Sequence variants of a minibinder against the HslVU peptidase subunit

The binder covered a mostly helical surface of the peptidase subunit of the ATP-dependent protease HslVU (ClpYQ) from Rhodospirillales, where a patch of alanine, leucine and phenylalanine side chains is bordered by charged residues. All structures and binding effects described here were predicted by computation, and none was measured in a laboratory.

Target sequence: MTTIAWDGRTLAGDRRGNAGGMAYELGKLRRTADGRLLGFSGDIGVGMLMLDWLDRGGARPPQQDTDRWATVLEITPDGACWCHGRDSRWRIEQPFFAIGSGRDFALAAMALGRSAAEAVDLAARFDTGTGNGVDALALAEAPALRVAA

Starting binder, 75 residues: SKEDEEAADYVTEFFAEFFGLNPEEAKELRRRTLKYLKIYRRKKAKYSEEDLENDPAYRAGLILLRIYRAVKAAQ

The predicted pose of the binder on its target:
């Protein structure tokens, strides 16, 4: 019930939380002390544990139930995007990416040249799991312009 | 195709209003819409649904068609 989007410059996320049938206003993004950007989708409890783990280190939190798990996008200071799933991670090679219930709408908006924040706004129009405004974080040192496809 | 041209018109009008696009931004958005619709149709014709379910360009084109249909139905 979330949209997290990365457009190559900015990580954006919505603020709608849902746990135990109750709606929450929820920040889903974090900047780490060493300048990485994180954003989670999925179970709120597991997501927060994964953000803490990625921020502070230690052991990967166990994902105890098949029904309670989270995904985290991690942007390293050099602009690399990693997707952390239930028990592994992988590098995102695409120039933009999104996770969560609204990810398809965000992908479409970014494909048409919109920013990650604009992509989350569009997802909120169509995805009932996305809403309550948009947070956005950019890397502290913007990557130098590179030839894009 | 004529369907793709119509879809691009509807999608462009919607996005231009939604994001407050100027004419040059709208023109570029229309060009990209046609590009992704073409990618969608080419990939749908060549590959299985299993191969395509995680393809970002295919999914982008698919969603643009869904937006088109929704916008058209609202008229």

At the start, binder helix 1 lay against the target's L112, L122, F126 and their neighbours. Helix 2 met target residues A111 to G113, and helix 4 crossed D104, F105 and A108. Each step was made on the best design so far, called the current lead, and compared with it.

Step 1. K27E reversed the charge of a helix 2 residue that had no lasting contact with the target. The edit was predicted to be neutral and was not kept. The glutamate found no steady partner either, which probably explains why the charge mattered so little.

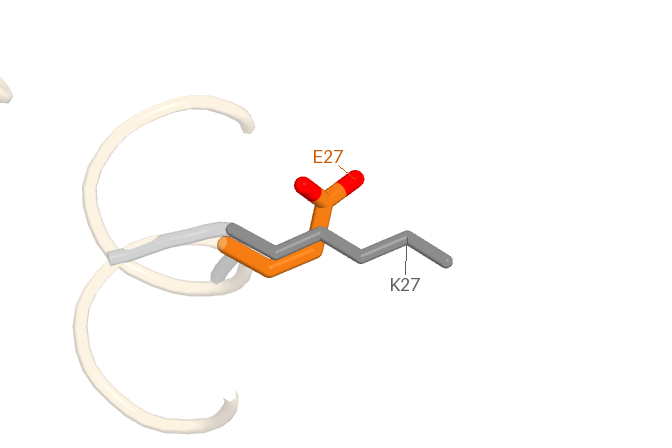
K27E, with the old side chain in gray and the new one in orange; target residues, blue in close-ups, are too distant to appear here. These views use one predicted model apiece and draw its polar contacts as dashes; the discussion ignores those that don't recur across predictions.

Step 2. I63V shortened a helix 4 side chain that rested against the target's D104, F105 and A108. The variant performed about as well as the current lead in silico and did not replace it. Valine reached the same residues, suggesting that the extra methyl group of isoleucine added little.

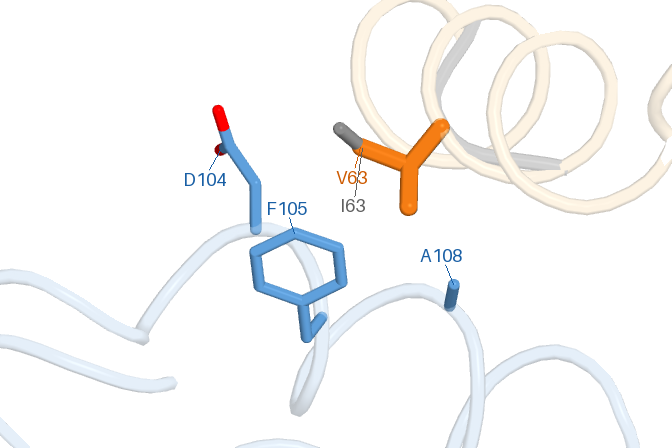
I63V beside target residues D104, F105 and A108.

Step 3. F18V/F19A removed adjacent rings from helix 1, where F18 had touched the target's D121, L122 and R125, and F19 its R114 and E118. The pair was predicted to be strongly deleterious and was dropped. The binder could no longer be placed on the target with confidence. One or both rings probably anchored this helix.

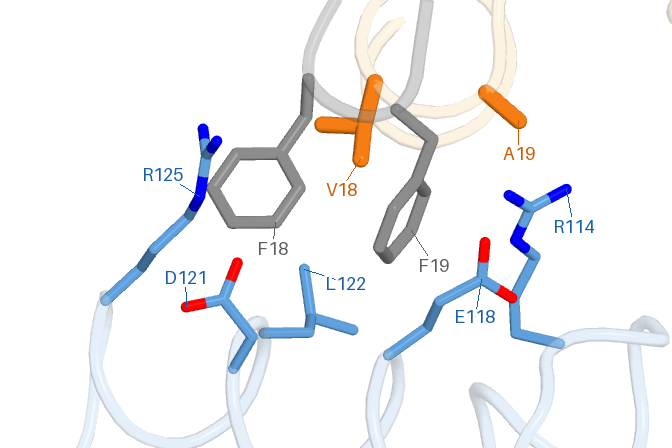
F18V/F19A with target residues R114, E118, D121, L122 and R125.

Step 4. F18W/P56G enlarged the ring lying against the target's D121, L122 and R125 and replaced a helix 4 proline that touched its Q94. The variant underperformed by a wide margin in silico and was set aside. W18 kept L122 and R125 but lost D121, and binder F19 lost the target's E118. G56 only grazed Q94, F97 and L107. Contacts gained elsewhere with the target's F96 and R103 did not compensate. An oversized ring, a more flexible backbone or both may have been responsible.

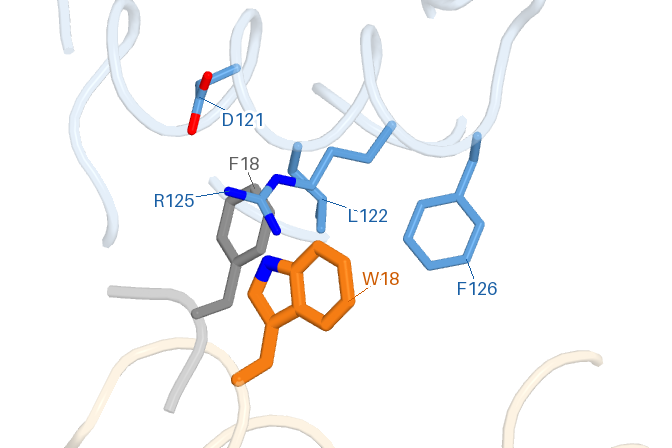
F18W with target residues D121, L122, R125 and F126.

Step 5. L21D put a negative charge on a binder loop residue that had brushed the target's R114. This edit was expected to hurt considerably, so leucine stayed. The aspartate did form a salt bridge with R114, and the contacts therefore do not explain the result.

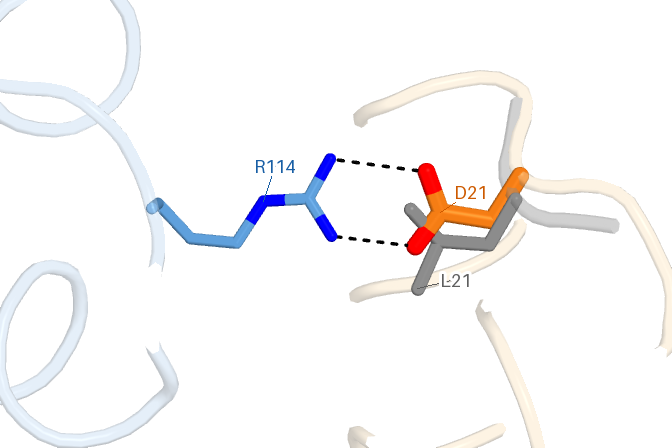
L21D next to target residue R114.

Step 6. V11E/I67M changed a helix 1 valine in marginal contact with the target's L112 and a helix 4 isoleucine lying against its F126. By the score, the variant was far inferior, and it was discarded. No reliable bound arrangement emerged. A carboxylate near the hydrophobic patch could have been costly, although its effect could not be separated from that of the methionine.

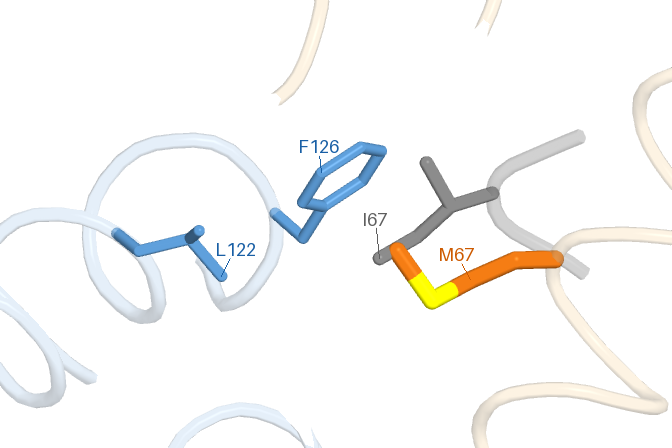
I67M with target residues L122 and F126.

Step 7. F14A removed a helix 1 ring that sat against the target's L122 and F126. It was predicted to be harmful and was not retained. Alanine made no persistent target contact, while binder Y36 gained a contact with the target's F96 and binder N54 a hydrogen bond to its R103. The loss of nonpolar packing presumably outweighed these additions.

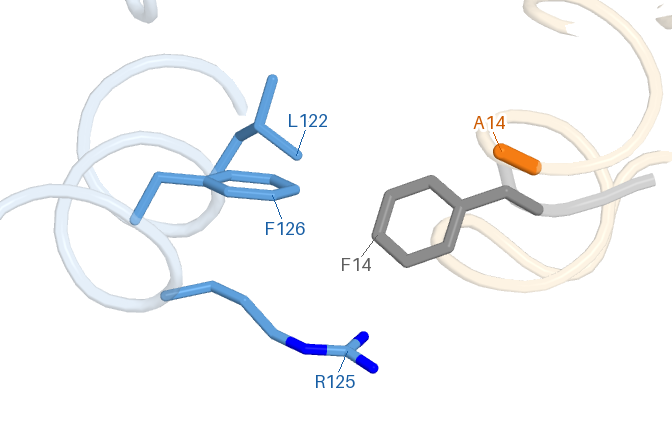
F14A with target residues L122, R125 and F126.

Step 8. F14L exchanged the same ring, on the target's L122 and F126, for a branched aliphatic side chain. The variant outperformed the starting design in silico and became the current lead. L14 only skimmed F126, and binder I63 lost the target's A108. Binder Y36 reached the target's F96, and both N54 and the backbone of E53 hydrogen-bonded to its R103. Similar gains had accompanied alanine, so they cannot be the whole explanation. Leucine may have kept useful hydrophobic bulk while fitting more easily than a ring.

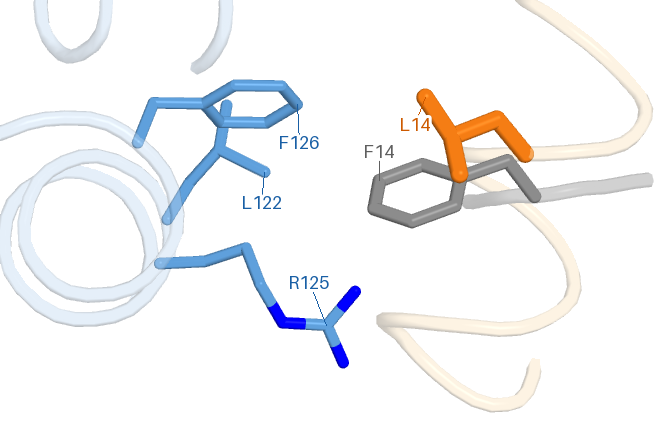
F14L with target residues L122, R125 and F126.

Step 9. L14Y/L29W introduced aromatic residues in helix 1, where L14 lightly touched the target's F126, and in helix 2, where L29 lay against its L112. The combination was predicted to be very harmful, and the current lead stood. Y14 packed against F126, and W29 against L112 and R114. However, binder F15 lost L112, Y36 lost F96, and R32 lost its hydrogen bond to the target's A111 backbone. Added bulk at either site may have displaced these established contacts.

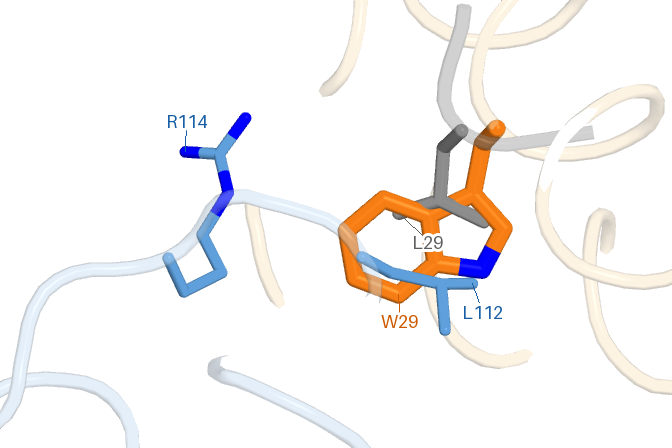
L29W beside target residues L112 and R114.

Step 10. F18W/A60R altered the ring facing the target's D121, L122 and R125 together with a helix 4 alanine touching its L107. The variant underperformed severely in silico and was rejected. Its position on the target was uncertain, leaving no new contacts to interpret. A long, charged arginine plausibly suited the nonpolar site poorly, but the tryptophan may also have contributed.

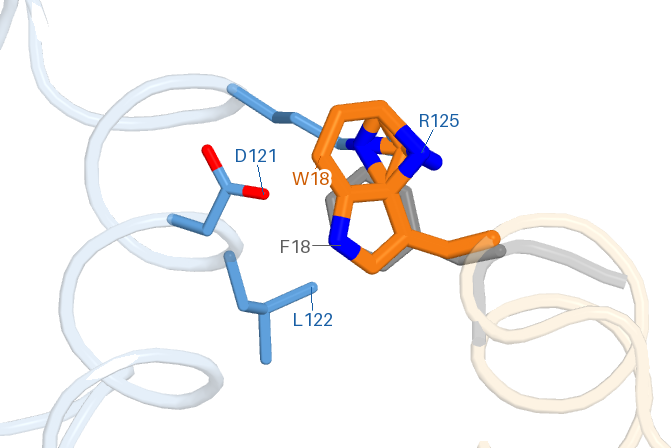
F18W with target residues D121, L122 and R125.

Step 11. F15W enlarged a helix 1 ring that contacted the target's L112 and L122. The edit was predicted to be harmless but offered no clear gain, so F15 remained. Tryptophan kept those partners and added A108 and F126, while binder A60 also reached A108. The site apparently had room for a larger ring without needing one.

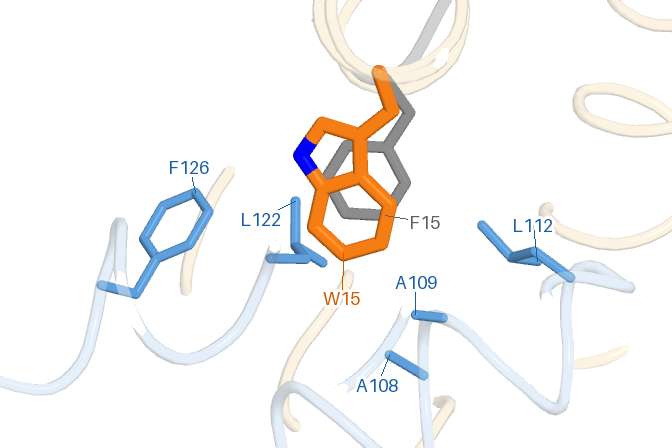
F15W among target residues A108, A109, L112, L122 and F126.

Step 12. L29T/P56A replaced the helix 2 leucine on the target's L112 and the helix 4 proline, which by then touched its Q94, F96, F97 and L107. Together the edits were predicted to be beneficial, and both were carried forward in the new current lead. T29 still met L112. A56 kept F96 and L107 and formed a backbone hydrogen bond to Q94. In helix 1, L14 settled onto the target's F126, and F15 gained its A109 and R114. Alanine has the backbone NH that proline lacks, which may have allowed the new bond, but neither edit was tested alone.

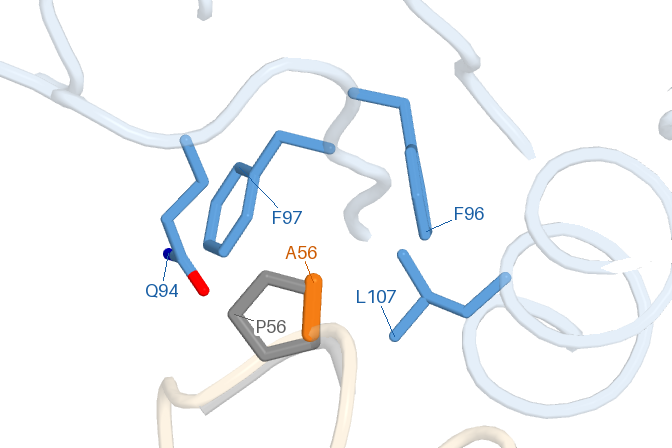
P56A with target residues Q94, F96, F97 and L107.

Step 13. F15A/R32N truncated the helix 1 ring touching the target's A109, L112, R114 and L122, and shortened a helix 2 arginine that met L112 and hydrogen-bonded to the A111 backbone. The variant was inferior by the score and was not adopted. A15 scarcely reached L112, and N32 kept L112 without the hydrogen bond. Binder L14 and I67 also lost packing, although L21 and I63 gained some. Loss of the ring, the bond or both could account for the decline.

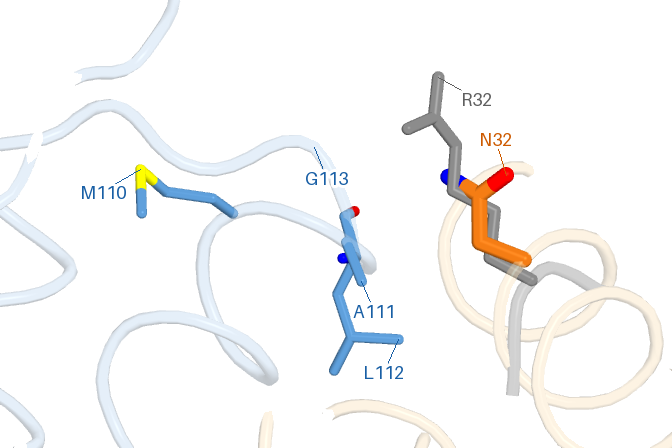
R32N with target residues M110, A111, L112 and G113.

Step 14. A60V enlarged the helix 4 alanine resting on the target's L107. The change was expected to hurt, and alanine was retained. Valine touched A108 and A111 as well as L107, but binder Y36 lost the target's F96, and binder E53 lost its backbone hydrogen bond and salt bridge to R103. The branched side chain probably acted as a wedge where the proteins approached closely, a reading also consistent with the A60R variant.

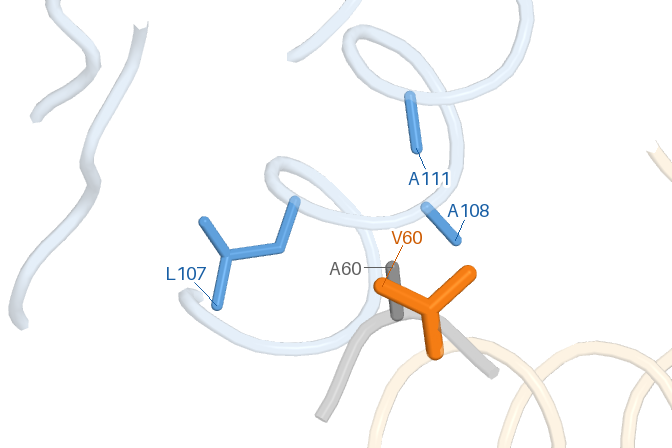
A60V against target residues L107, A108 and A111.

Step 15. F18W/A56N changed the ring on the target's D121, L122 and R125 and the alanine that engaged its Q94, F96 and L107. The pair was predicted to be deleterious and was dropped. W18 hydrogen-bonded to D121 and kept R125 but left L122, while N56 retained only L107. Binder Y36, E53 and N54 lost interactions with the target's F96, R103 and Q94, respectively. Disruption at either site was a plausible cause: every variant containing F18W underperformed in silico, but each carried a second edit.

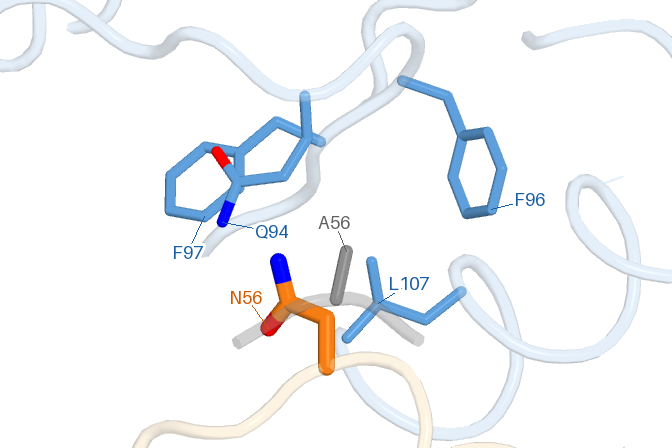
A56N with target residues Q94, F96, F97 and L107.

Step 16. I63G removed the helix 4 side chain lying on the target's D104 and F105. By the score, the variant was about level with the current lead, which stayed in place. Glycine made only faint contacts, and binder A56 shifted its packing from L107 to Q94. Binder R66 formed a salt bridge with D104 and leaned on F105, possibly compensating for the missing isoleucine.

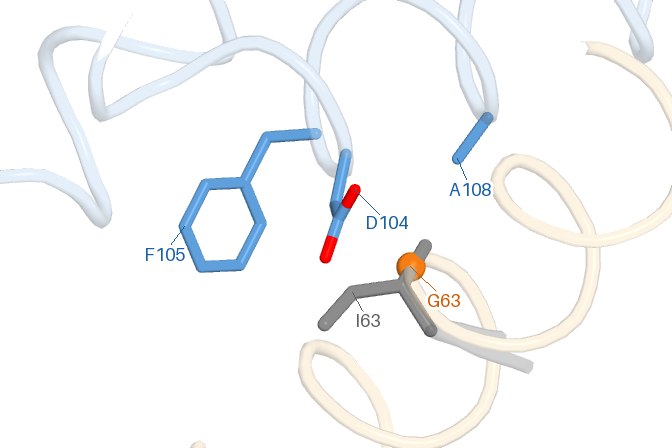
I63G with target residues D104, F105 and A108.

Step 17. D55L made a hydrophobic residue of the loop aspartate just before helix 4, which had only glancing contact with the target's Q94. The variant underperformed heavily in silico and was not kept. Leucine had no stable target contact, binder Y36 lost the target's F96, and binder E53 and N54 lost their hydrogen bonds to R103. Aspartate often caps the start of a helix, so D55 may have held this loop in shape for its neighbours.

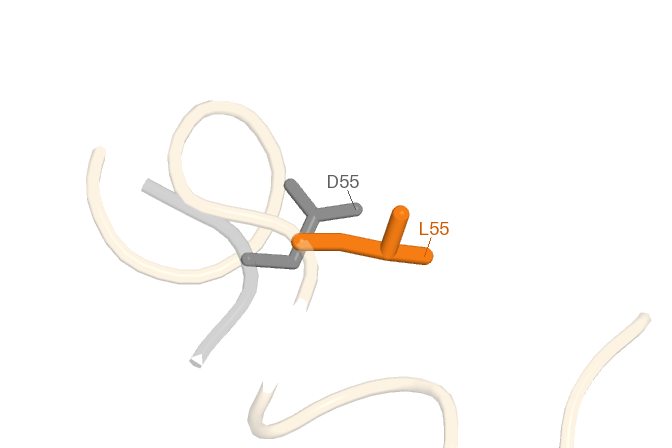
D55L, with the old binder superimposed on the new pose and no target residue near enough to be drawn.

The best design overall came from step 12 and carried F14L/L29T/P56A. It was far superior to the starting design by the score, and its interface was predicted with confidence.

Final binder: SKEDEEAADYVTELFAEFFGLNPEEAKETRRRTLKYLKIYRRKKAKYSEEDLENDAAYRAGLILLRIYRAVKAAQ

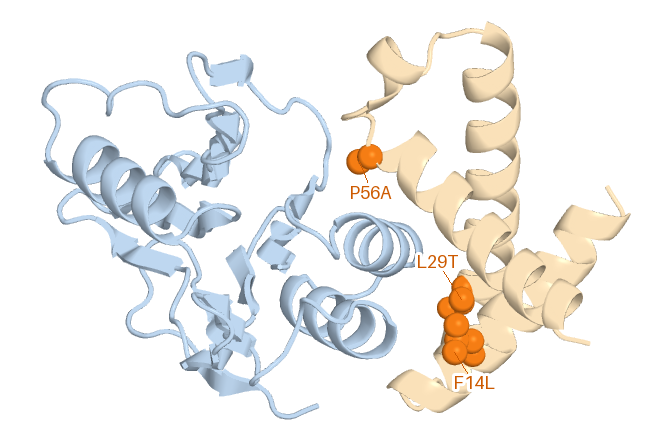
The whole final complex, with the target in pale blue, the binder in pale orange and the side chains changed by F14L/L29T/P56A as orange spheres.

The predictions favored a binder that covered the target's hydrophobic patch with nonpolar side chains of fitting size. Aromatic residues at binder positions 15, 18 and 19 carried the helix 1 interface around the target's L112, R114, L122 and R125, with tryptophan tolerated at 15. Leucine was preferred to phenylalanine or alanine at 14. In helix 4, alanine was favored at 60, against the target's L107, and alanine at 56 was favored jointly with threonine at 29 in helix 2. Binder L64 and I67 completed the nonpolar face, whereas position 63 accepted smaller residues.

Around this patch, the favored design placed binder R32 on the target's A111 backbone, Y36 on F96, E53 and N54 on R103, R59 on D104 and E25 on R114, although none of these binder residues was edited alone. The predictions argued for keeping the loop residues L21 and D55 despite their slight target contact, and for avoiding extra bulk at 60. With less certainty, because the edits were paired, they also disfavored charge at 11, tryptophan at 18 or 29, and removal of the rings at 15, 18 and 19. Added contacts alone did not improve predicted binding, particularly when they came at the expense of existing ones.